The starting design was a nanobody modelled against a predicted transcriptional regulator from Halomicrobium zhouii. All structures and binding outcomes here were computed, and none was measured.

Target: MGMDRLADQVEKERRDVAIFRAVIEHGPIDIASLAAETDLPEHKVRQSVRMLENDGVVEPSQQGTVPPADVEDQVAAINEGVDHLVDRVEELRSVFSEDVQD

Starting nanobody: QVQLQESGGGLVQPGGSLRLSCAASGSTISTNMVGWYRQAPGKQREPVAISNVEDSTNYAEPVKGRFTISRDNAQNKVYLQMNSLKPEDTAVYYCWLLRISTLRISWGQGTQVTVSS

Predicted complex (target, then binder):
Amino acid sequence: MGMDRLADQVEKERRDVAIFRAVIEHGPIDIASLAAETDLPEHKVRQSVRMLENDGVVEPSQQGTVPPADVEDQVAAINEGVDHLVDRVEELRSVFSEDVQD
Amino acid sequence: QVQLQESGGGLVQPGGSLRLSCAASGSTISTNMVGWYRQAPGKQREPVAISNVEDSTNYAEPVKGRFTISRDNAQNKVYLQMNSLKPEDTAVYYCWLLRISTLRISWGQGTQVTVSS
Repeated sequence: MGMDRLADQVEKERRDVAIFRAVIEHGPIDIASLAAETDLPEHKVRQSVRMLENDGVVEPSQQGTVPPADVEDQVAAINEGVDHLVDRVEELRSVFSEDVQD
Repeated sequence: QVQLQESGGGLVQPGGSLRLSCAASGSTISTNMVGWYRQAPGKQREPVAISNVEDSTNYAEPVKGRFTISRDNAQNKVYLQMNSLKPEDTAVYYCWLLRISTLRISWGQGTQVTVSS
């Protein structure tokens, strides 16, 4: 079963959300400051920032990483994605649960 | 419960100015991100401006150089100064507050801005 791969993906998303939160709170913010703020290694932060930039979730600037002007849409998309993952995991769990008849 | 109330909309000629105000209650703006978006009839909503906790701002391309977001943390208010208004700026304008700790957003009721010659 791919449970270890799913757990790895959830951990990646936790890091991405932590970095995004730091950008929306403290941006413009550089990689070193993000790493200090999130208590993550700089190489993990750089990797996450690159991916978030590619997805349009954060923006580069001369002074560091900033929230995009459409950050409200990005937050809505993140919350929808999290809700979807929760639903998928709950569906998987229910396959192995015993039914309880009232 | 966070409540947001916009005001300051109205009818203005092209090239004119308006200042929108948004009064927040139930949460402080000083620890949260705030912003504005707009929606014209029959169009998708679009971003306008954001201000983070540390007063850094970002703007959508159509409004850069013409609009300025600001906040008054002491009065718990957010403002949008709109200069050099164009007919394309006609929309309902909504303020919003993002609670950074939860990544949850509260929206206002909206205020109509109409720019016509």

Residues are numbered sequentially along each chain, not by an antibody scheme. The nanobody lay across two target helices and their adjoining loops. In CDR3, Trp96, Leu98 and Ile100 covered a patch including the target's Ile24, Val71 and Val75, and Met33 of CDR1 joined them. CDR2 reached the target's Glu25, His26 and Pro67, while framework residues met its acidic Asp70, Glu72 and Asp73. Each round was compared with the reference, the best design up to that point.

## Round 1: Position 105

Ile105→Ser, in CDR3, left the modelled interface about level. Isoleucine had packed against the target's Glu72 and Val75, whereas serine hydrogen-bonded to Glu72. Nearby polar contacts were both gained and lost, perhaps cancelling out. The edit was not kept.

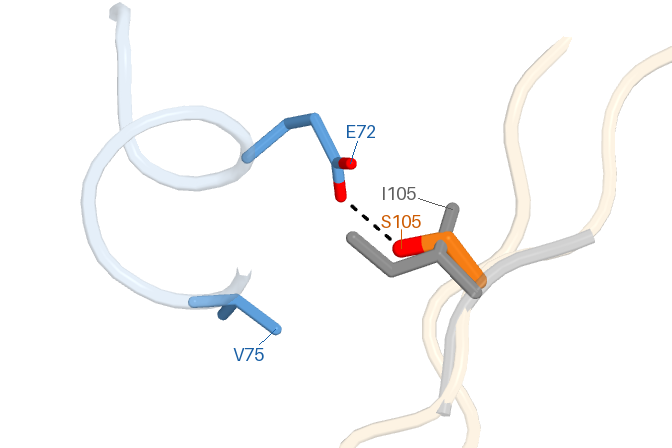
Ile105→Ser beside Glu72 and Val75, with the old side chain gray, the new one orange and target residues blue. These views use one predicted model apiece and draw its polar contacts as dashes; the description keeps to bonds found in a majority of the models.

## Round 2: Position 56

With Ser56→Trp in CDR2, the modelled interface improved greatly. Serine had only grazed the target's Gly27 and Pro28, but tryptophan packed against Pro28, Val66 and Pro67. Its broad ring probably buried nonpolar loop surface that serine could not cover. This became the reference.

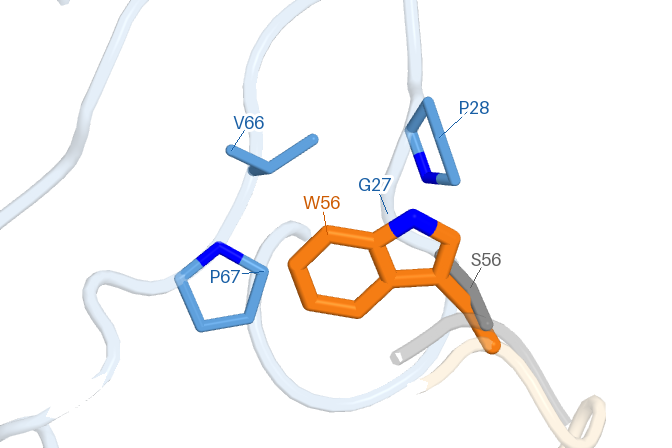
Ser56→Trp with the target's Gly27, Pro28, Val66 and Pro67.

## Round 3: Position 96

Trp96→Tyr made no real difference to the modelled interface. The smaller CDR3 ring still lay against the target's Glu72 but lost Val71, while the binder's Asn52 gained a hydrogen bond. Either aromatic seemed acceptable, and tryptophan stayed.

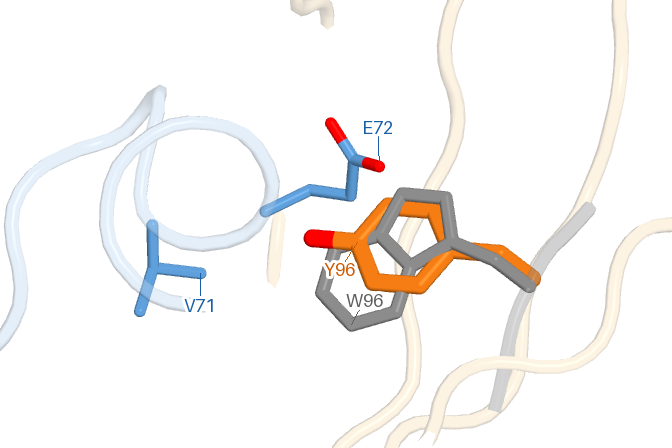
Trp96→Tyr with the target's Val71 and Glu72.

## Round 4: Position 105

The modelled interface held steady with Ile105→Pro. Proline kept the packing on the target's Glu72 and gave up Val75, again suggesting that this Val75 contact was dispensable. The reference stood.

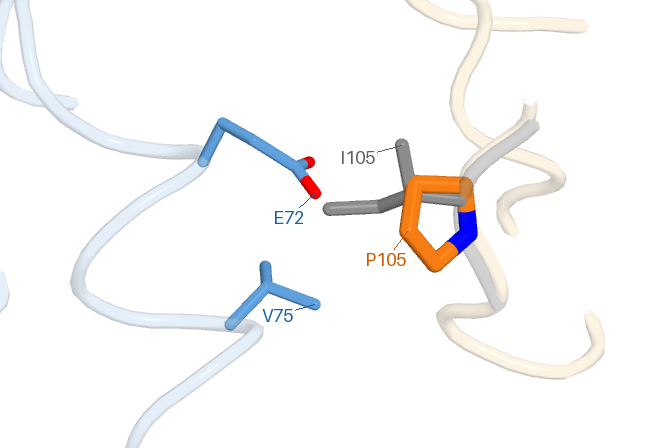
Ile105→Pro with the target's Glu72 and Val75.

## Round 5: Position 53

Val53→Pro, in CDR2, improved the modelled interface. Both residues packed on the target's Glu25, but neighbouring Asn52 now also hydrogen-bonded to the backbone of the target's Ile24. Proline restricts backbone motion and may have held the loop in a suitable shape. It was carried forward.

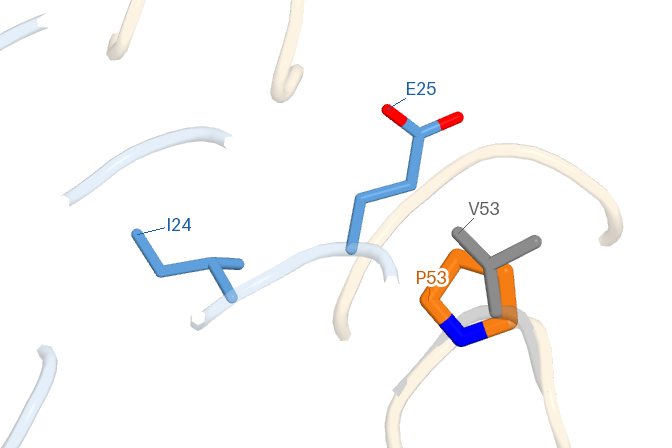
Val53→Pro with the target's Ile24 and Glu25.

## Round 6: Position 53

After Pro53→Gly, the modelled interface deteriorated. Glycine made no steady contact where proline had rested on the target's Glu25. Lost packing and a looser loop could both have contributed, and proline stayed.

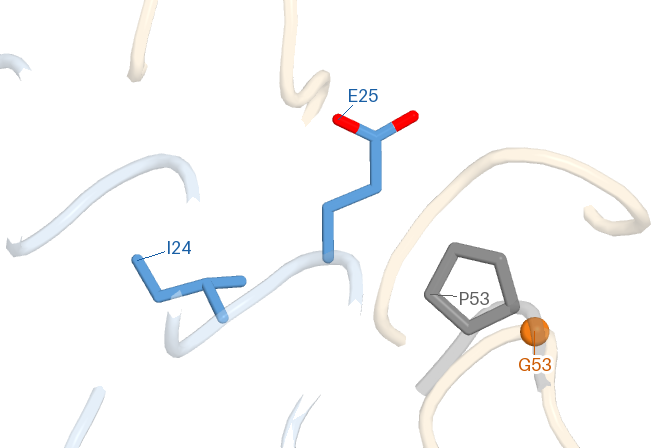
Pro53→Gly with the target's Ile24 and Glu25.

## Round 7: Position 98

Leu98→Asn caused the modelled interface to deteriorate sharply, leaving no reliable pose. In CDR3, leucine had packed against the target's Ile24 and Val75. A polar amide was probably ill suited to these hydrocarbon side chains, which cannot satisfy its hydrogen bonds. It was discarded.

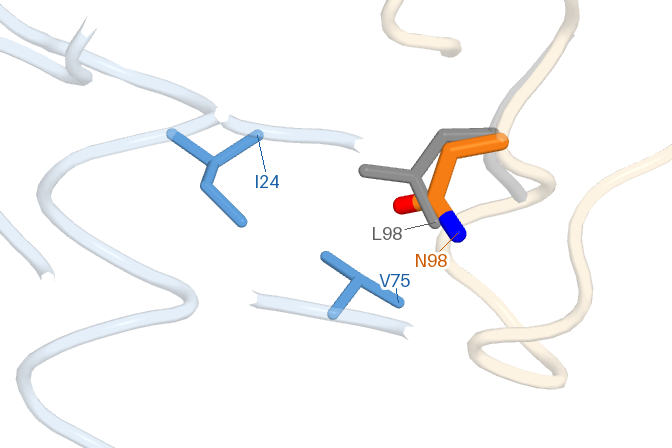
Leu98→Asn, laid onto the earlier design's pose, with the target's Ile24 and Val75.

## Round 8: Positions 54, 59 and 98

Glu54→Pro and Tyr59→Phe in CDR2 came with Leu98→Val, and the modelled interface deteriorated badly. Pro54 lost glutamate's hydrogen bond and packing with the target's His26, and the shorter Val98 reached Val75 but not Ile24. Position 59 still only brushed the target's Ala69. No single edit could be blamed, and none was kept.

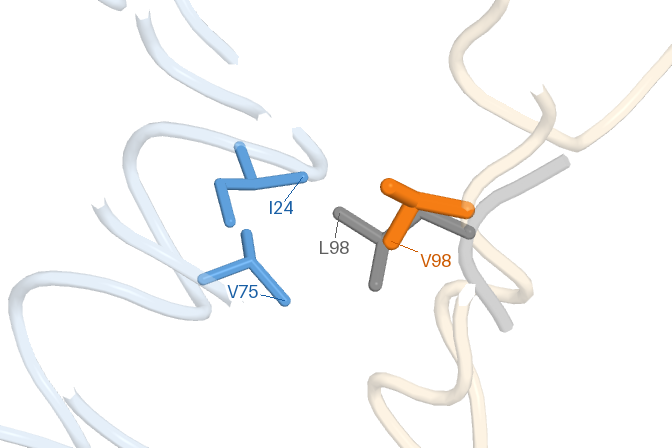
Leu98→Val with the target's Ile24 and Val75.

## Round 9: Position 101

Ser101→Thr left the modelled interface essentially unchanged. Both side chains, at the edge of the CDR3 contact, scarcely reached the target's Arg21, so the added methyl apparently had little to pack against. Serine remained.

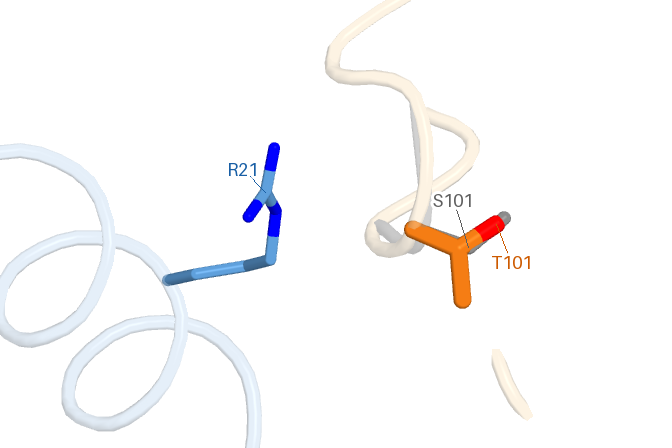
Ser101→Thr with the target's Arg21.

## Round 10: Positions 50, 103 and 105

Under Ile50→Leu, Leu103→Ile and Ile105→Ser together, the modelled interface improved. In CDR3, Ile103 kept the backbone hydrogen bond to the target's Asn79 and added packing on Phe20, Arg21 and Val75. In CDR2, Leu50 retained the target's Val71 but lost Pro67 and Ala69. Ser105, Trp96 and framework Tyr37 formed hydrogen bonds with the target's Glu72.

The new packing at 103 was a plausible cause, since Ser105 alone had been neutral earlier, but it was never isolated. All three edits entered the reference.

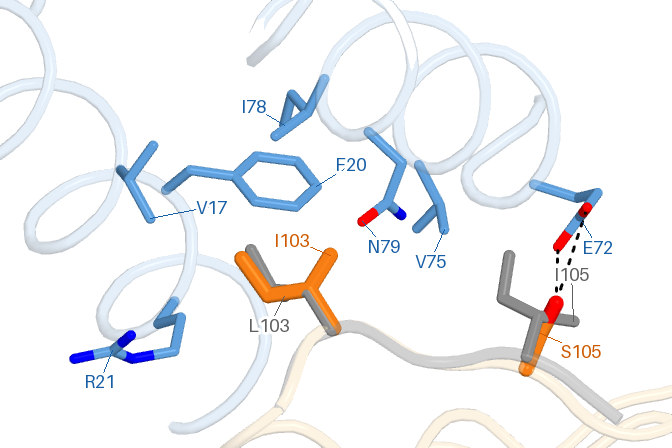
Leu103→Ile and Ile105→Ser with target residues including Phe20, Arg21, Glu72, Val75 and Asn79.

## Round 11: Position 105

The modelled interface deteriorated severely with Ser105→Glu, and no dependable pose emerged. Serine had hydrogen-bonded to the target's Glu72, so a second carboxylate there probably brought charge repulsion. Serine stayed.

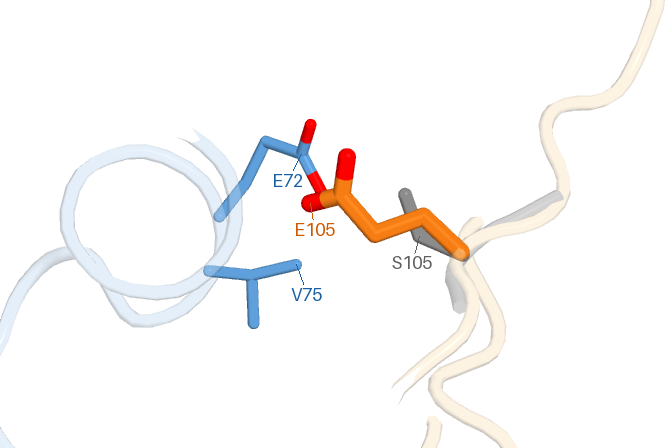
Ser105→Glu, laid onto the earlier design's pose, with the target's Glu72 and Val75.

## Round 12: Positions 52, 100 and 105

Combining Asn52→Ser, Ile100→Val and Ser105→Lys made the modelled interface deteriorate steeply, with no trustworthy pose. Asn52 had hydrogen-bonded to the target backbone at Ile24 and Gly27, and Ile100 had packed on Arg21, Ile24 and Glu25. Shortening either could have been costly. Lysine might have complemented the target's Glu72, but its own effect could not be separated. All were dropped.

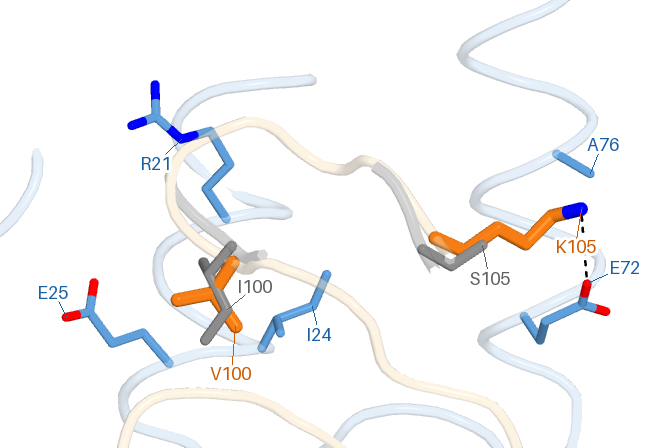
Ile100→Val and Ser105→Lys with target residues including Arg21, Ile24, Glu25 and Glu72.

## Round 13: Positions 50, 100 and 101

Leu50→Thr, Ile100→Gln and Ser101→Thr brought a large deterioration in the modelled interface. Thr50 only skimmed the target's Val71. Gln100 hydrogen-bonded to the target's Glu25 but no longer packed on Arg21 or Ile24, and the backbones of Gln100 and Thr101 bonded to Arg21. These polar gains apparently did not replace the nonpolar packing, and the reference stood.

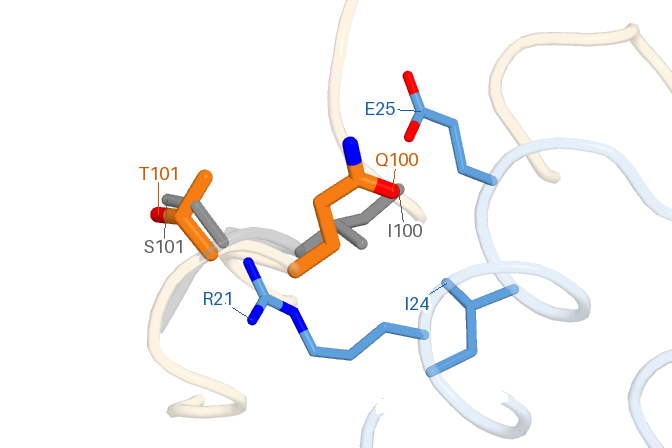
Ile100→Gln and Ser101→Thr with the target's Arg21, Ile24 and Glu25.

## Round 14: Position 54

Glu54→Asn neither improved nor weakened the modelled interface appreciably. Asparagine still packed on the target's His26 and now hydrogen-bonded to its backbone, suggesting that the negative charge was unnecessary. Glutamate was retained.

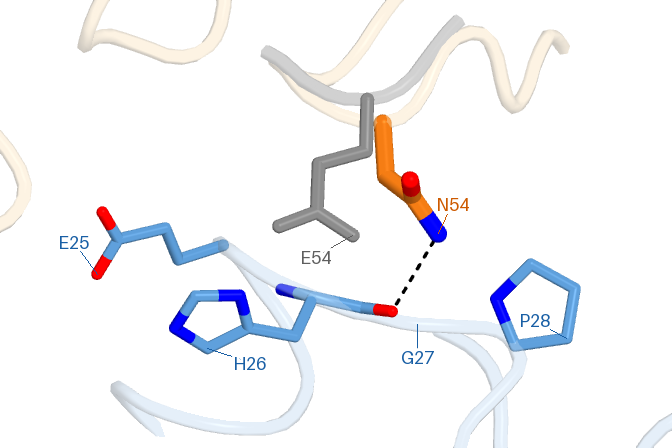
Glu54→Asn with the target's Glu25, His26, Gly27 and Pro28.

## Round 15: Positions 53, 58 and 105

With Pro53→Ile, Asn58→Arg and Ser105→Gln, the modelled interface deteriorated markedly. Ile53 still packed on the target's Glu25. In CDR2, where asparagine had by then only grazed the target's Ala69, Arg58 formed a salt bridge with Glu59. Gln105 packed on the target's Glu72 and Val75, while the binder's Tyr37 lost its hydrogen bonds to Asp70 and Glu72. The contacts did not clearly explain so large a decline. No edit was kept.

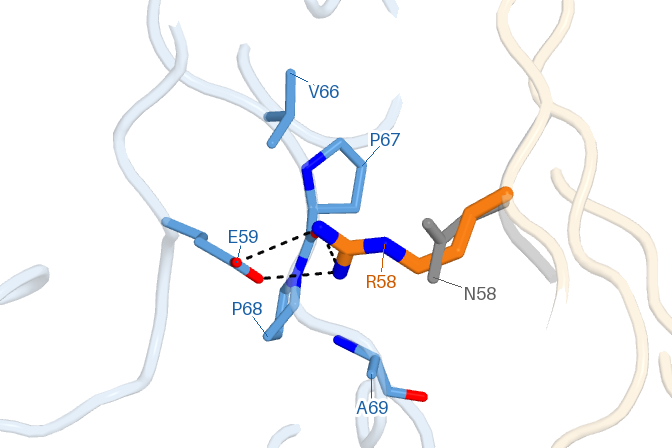
Asn58→Arg with target residues including Glu59, Pro67 and Ala69.

## Round 16: Position 100

Ile100→Tyr alone made the modelled interface deteriorate greatly. Like glutamine, tyrosine hydrogen-bonded to the target's Glu25 but gave up packing on Arg21 and Ile24. The binder's Glu54 also lost its hydrogen bond to His26. This spot seemed to need isoleucine's compact nonpolar shape, which was retained.

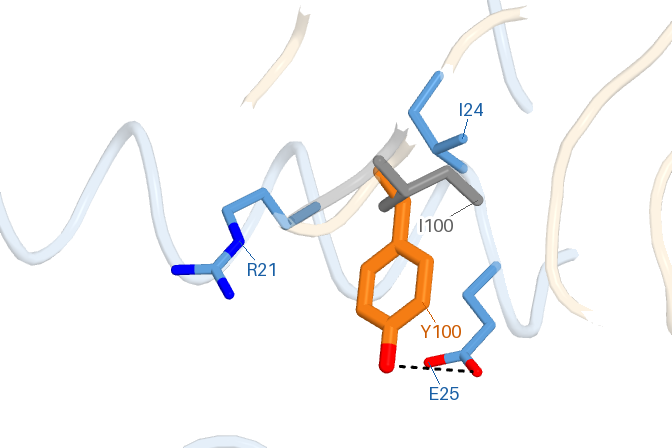
Ile100→Tyr with the target's Arg21, Ile24 and Glu25.

## Round 17: Positions 54, 98 and 103

A large deterioration of the modelled interface followed Glu54→Gln, Leu98→Tyr and Ile103→Val. Gln54 lost the hydrogen bond to the target's His26, and Val103 lost Phe20 and Val75. Tyr98 reached the target's Ile24 as well as Val75, though its bulk may have fitted poorly. The causes could not be separated, and the set was discarded.

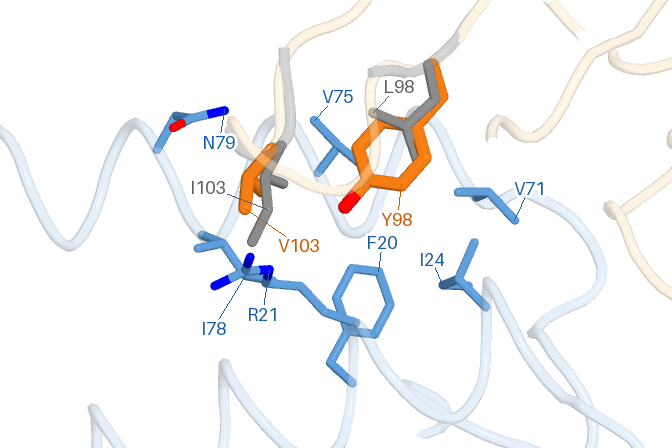
Ile103→Val and Leu98→Tyr with target residues including Phe20, Ile24, Val75 and Asn79.

## Round 18: Position 56

Trp56→Glu made the modelled interface deteriorate heavily. Glutamate kept only the target's Pro28, losing Val66 and Pro67. The pose shifted, and the binder's Met33 left the target's Ile24 and Val71. The large ring had probably helped anchor the whole nanobody, and it stayed.

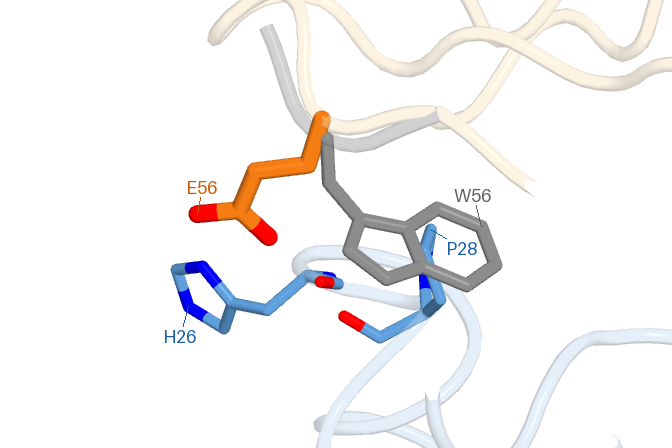
Trp56→Glu, with the old binder laid onto the new pose, beside the target's His26 and Pro28.

## What the predictions favored

The best design came from round 10 and carried Ile50→Leu, Val53→Pro, Ser56→Trp, Leu103→Ile and Ile105→Ser. Its modelled interface was confidently predicted and greatly improved over the start.

Final nanobody: QVQLQESGGGLVQPGGSLRLSCAASGSTISTNMVGWYRQAPGKQREPVALSNPEDWTNYAEPVKGRFTISRDNAQNKVYLQMNSLKPEDTAVYYCWLLRISTIRSSWGQGTQVTVSS

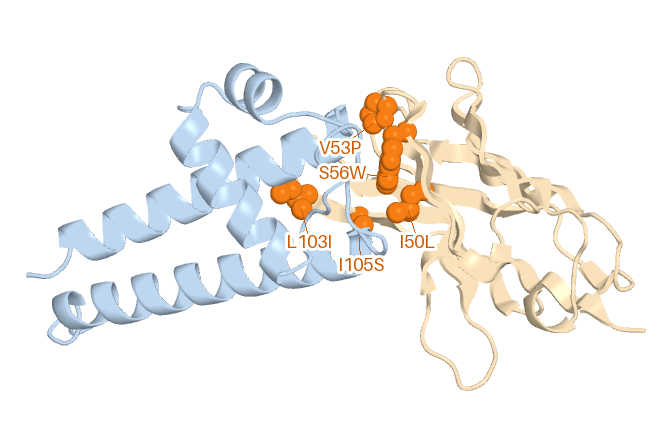
The final complex, with the target pale blue, the binder pale orange and side chains that differ from the start as orange spheres.

The predictions favored nonpolar packing of the right shape. The clearest cases were binder Trp56 over the target's Pro28, Val66 and Pro67, Leu98 against Val75, and Ile100 across Arg21, Ile24 and Glu25. Proline was preferred at binder position 53, and Leu50 and Ile103 were supported only as part of a combination. The best design also kept hydrogen bonds from binder positions 52 and 54 to the target's Ile24–Gly27 stretch, and from Tyr37 and Ser105 to its acidic face.

The predictions disfavored glycine at binder position 53, a small or acidic residue at 56, a polar amide at 98, tyrosine at 100 and a negative charge at 105. Extra hydrogen bonds did not make up for lost nonpolar packing.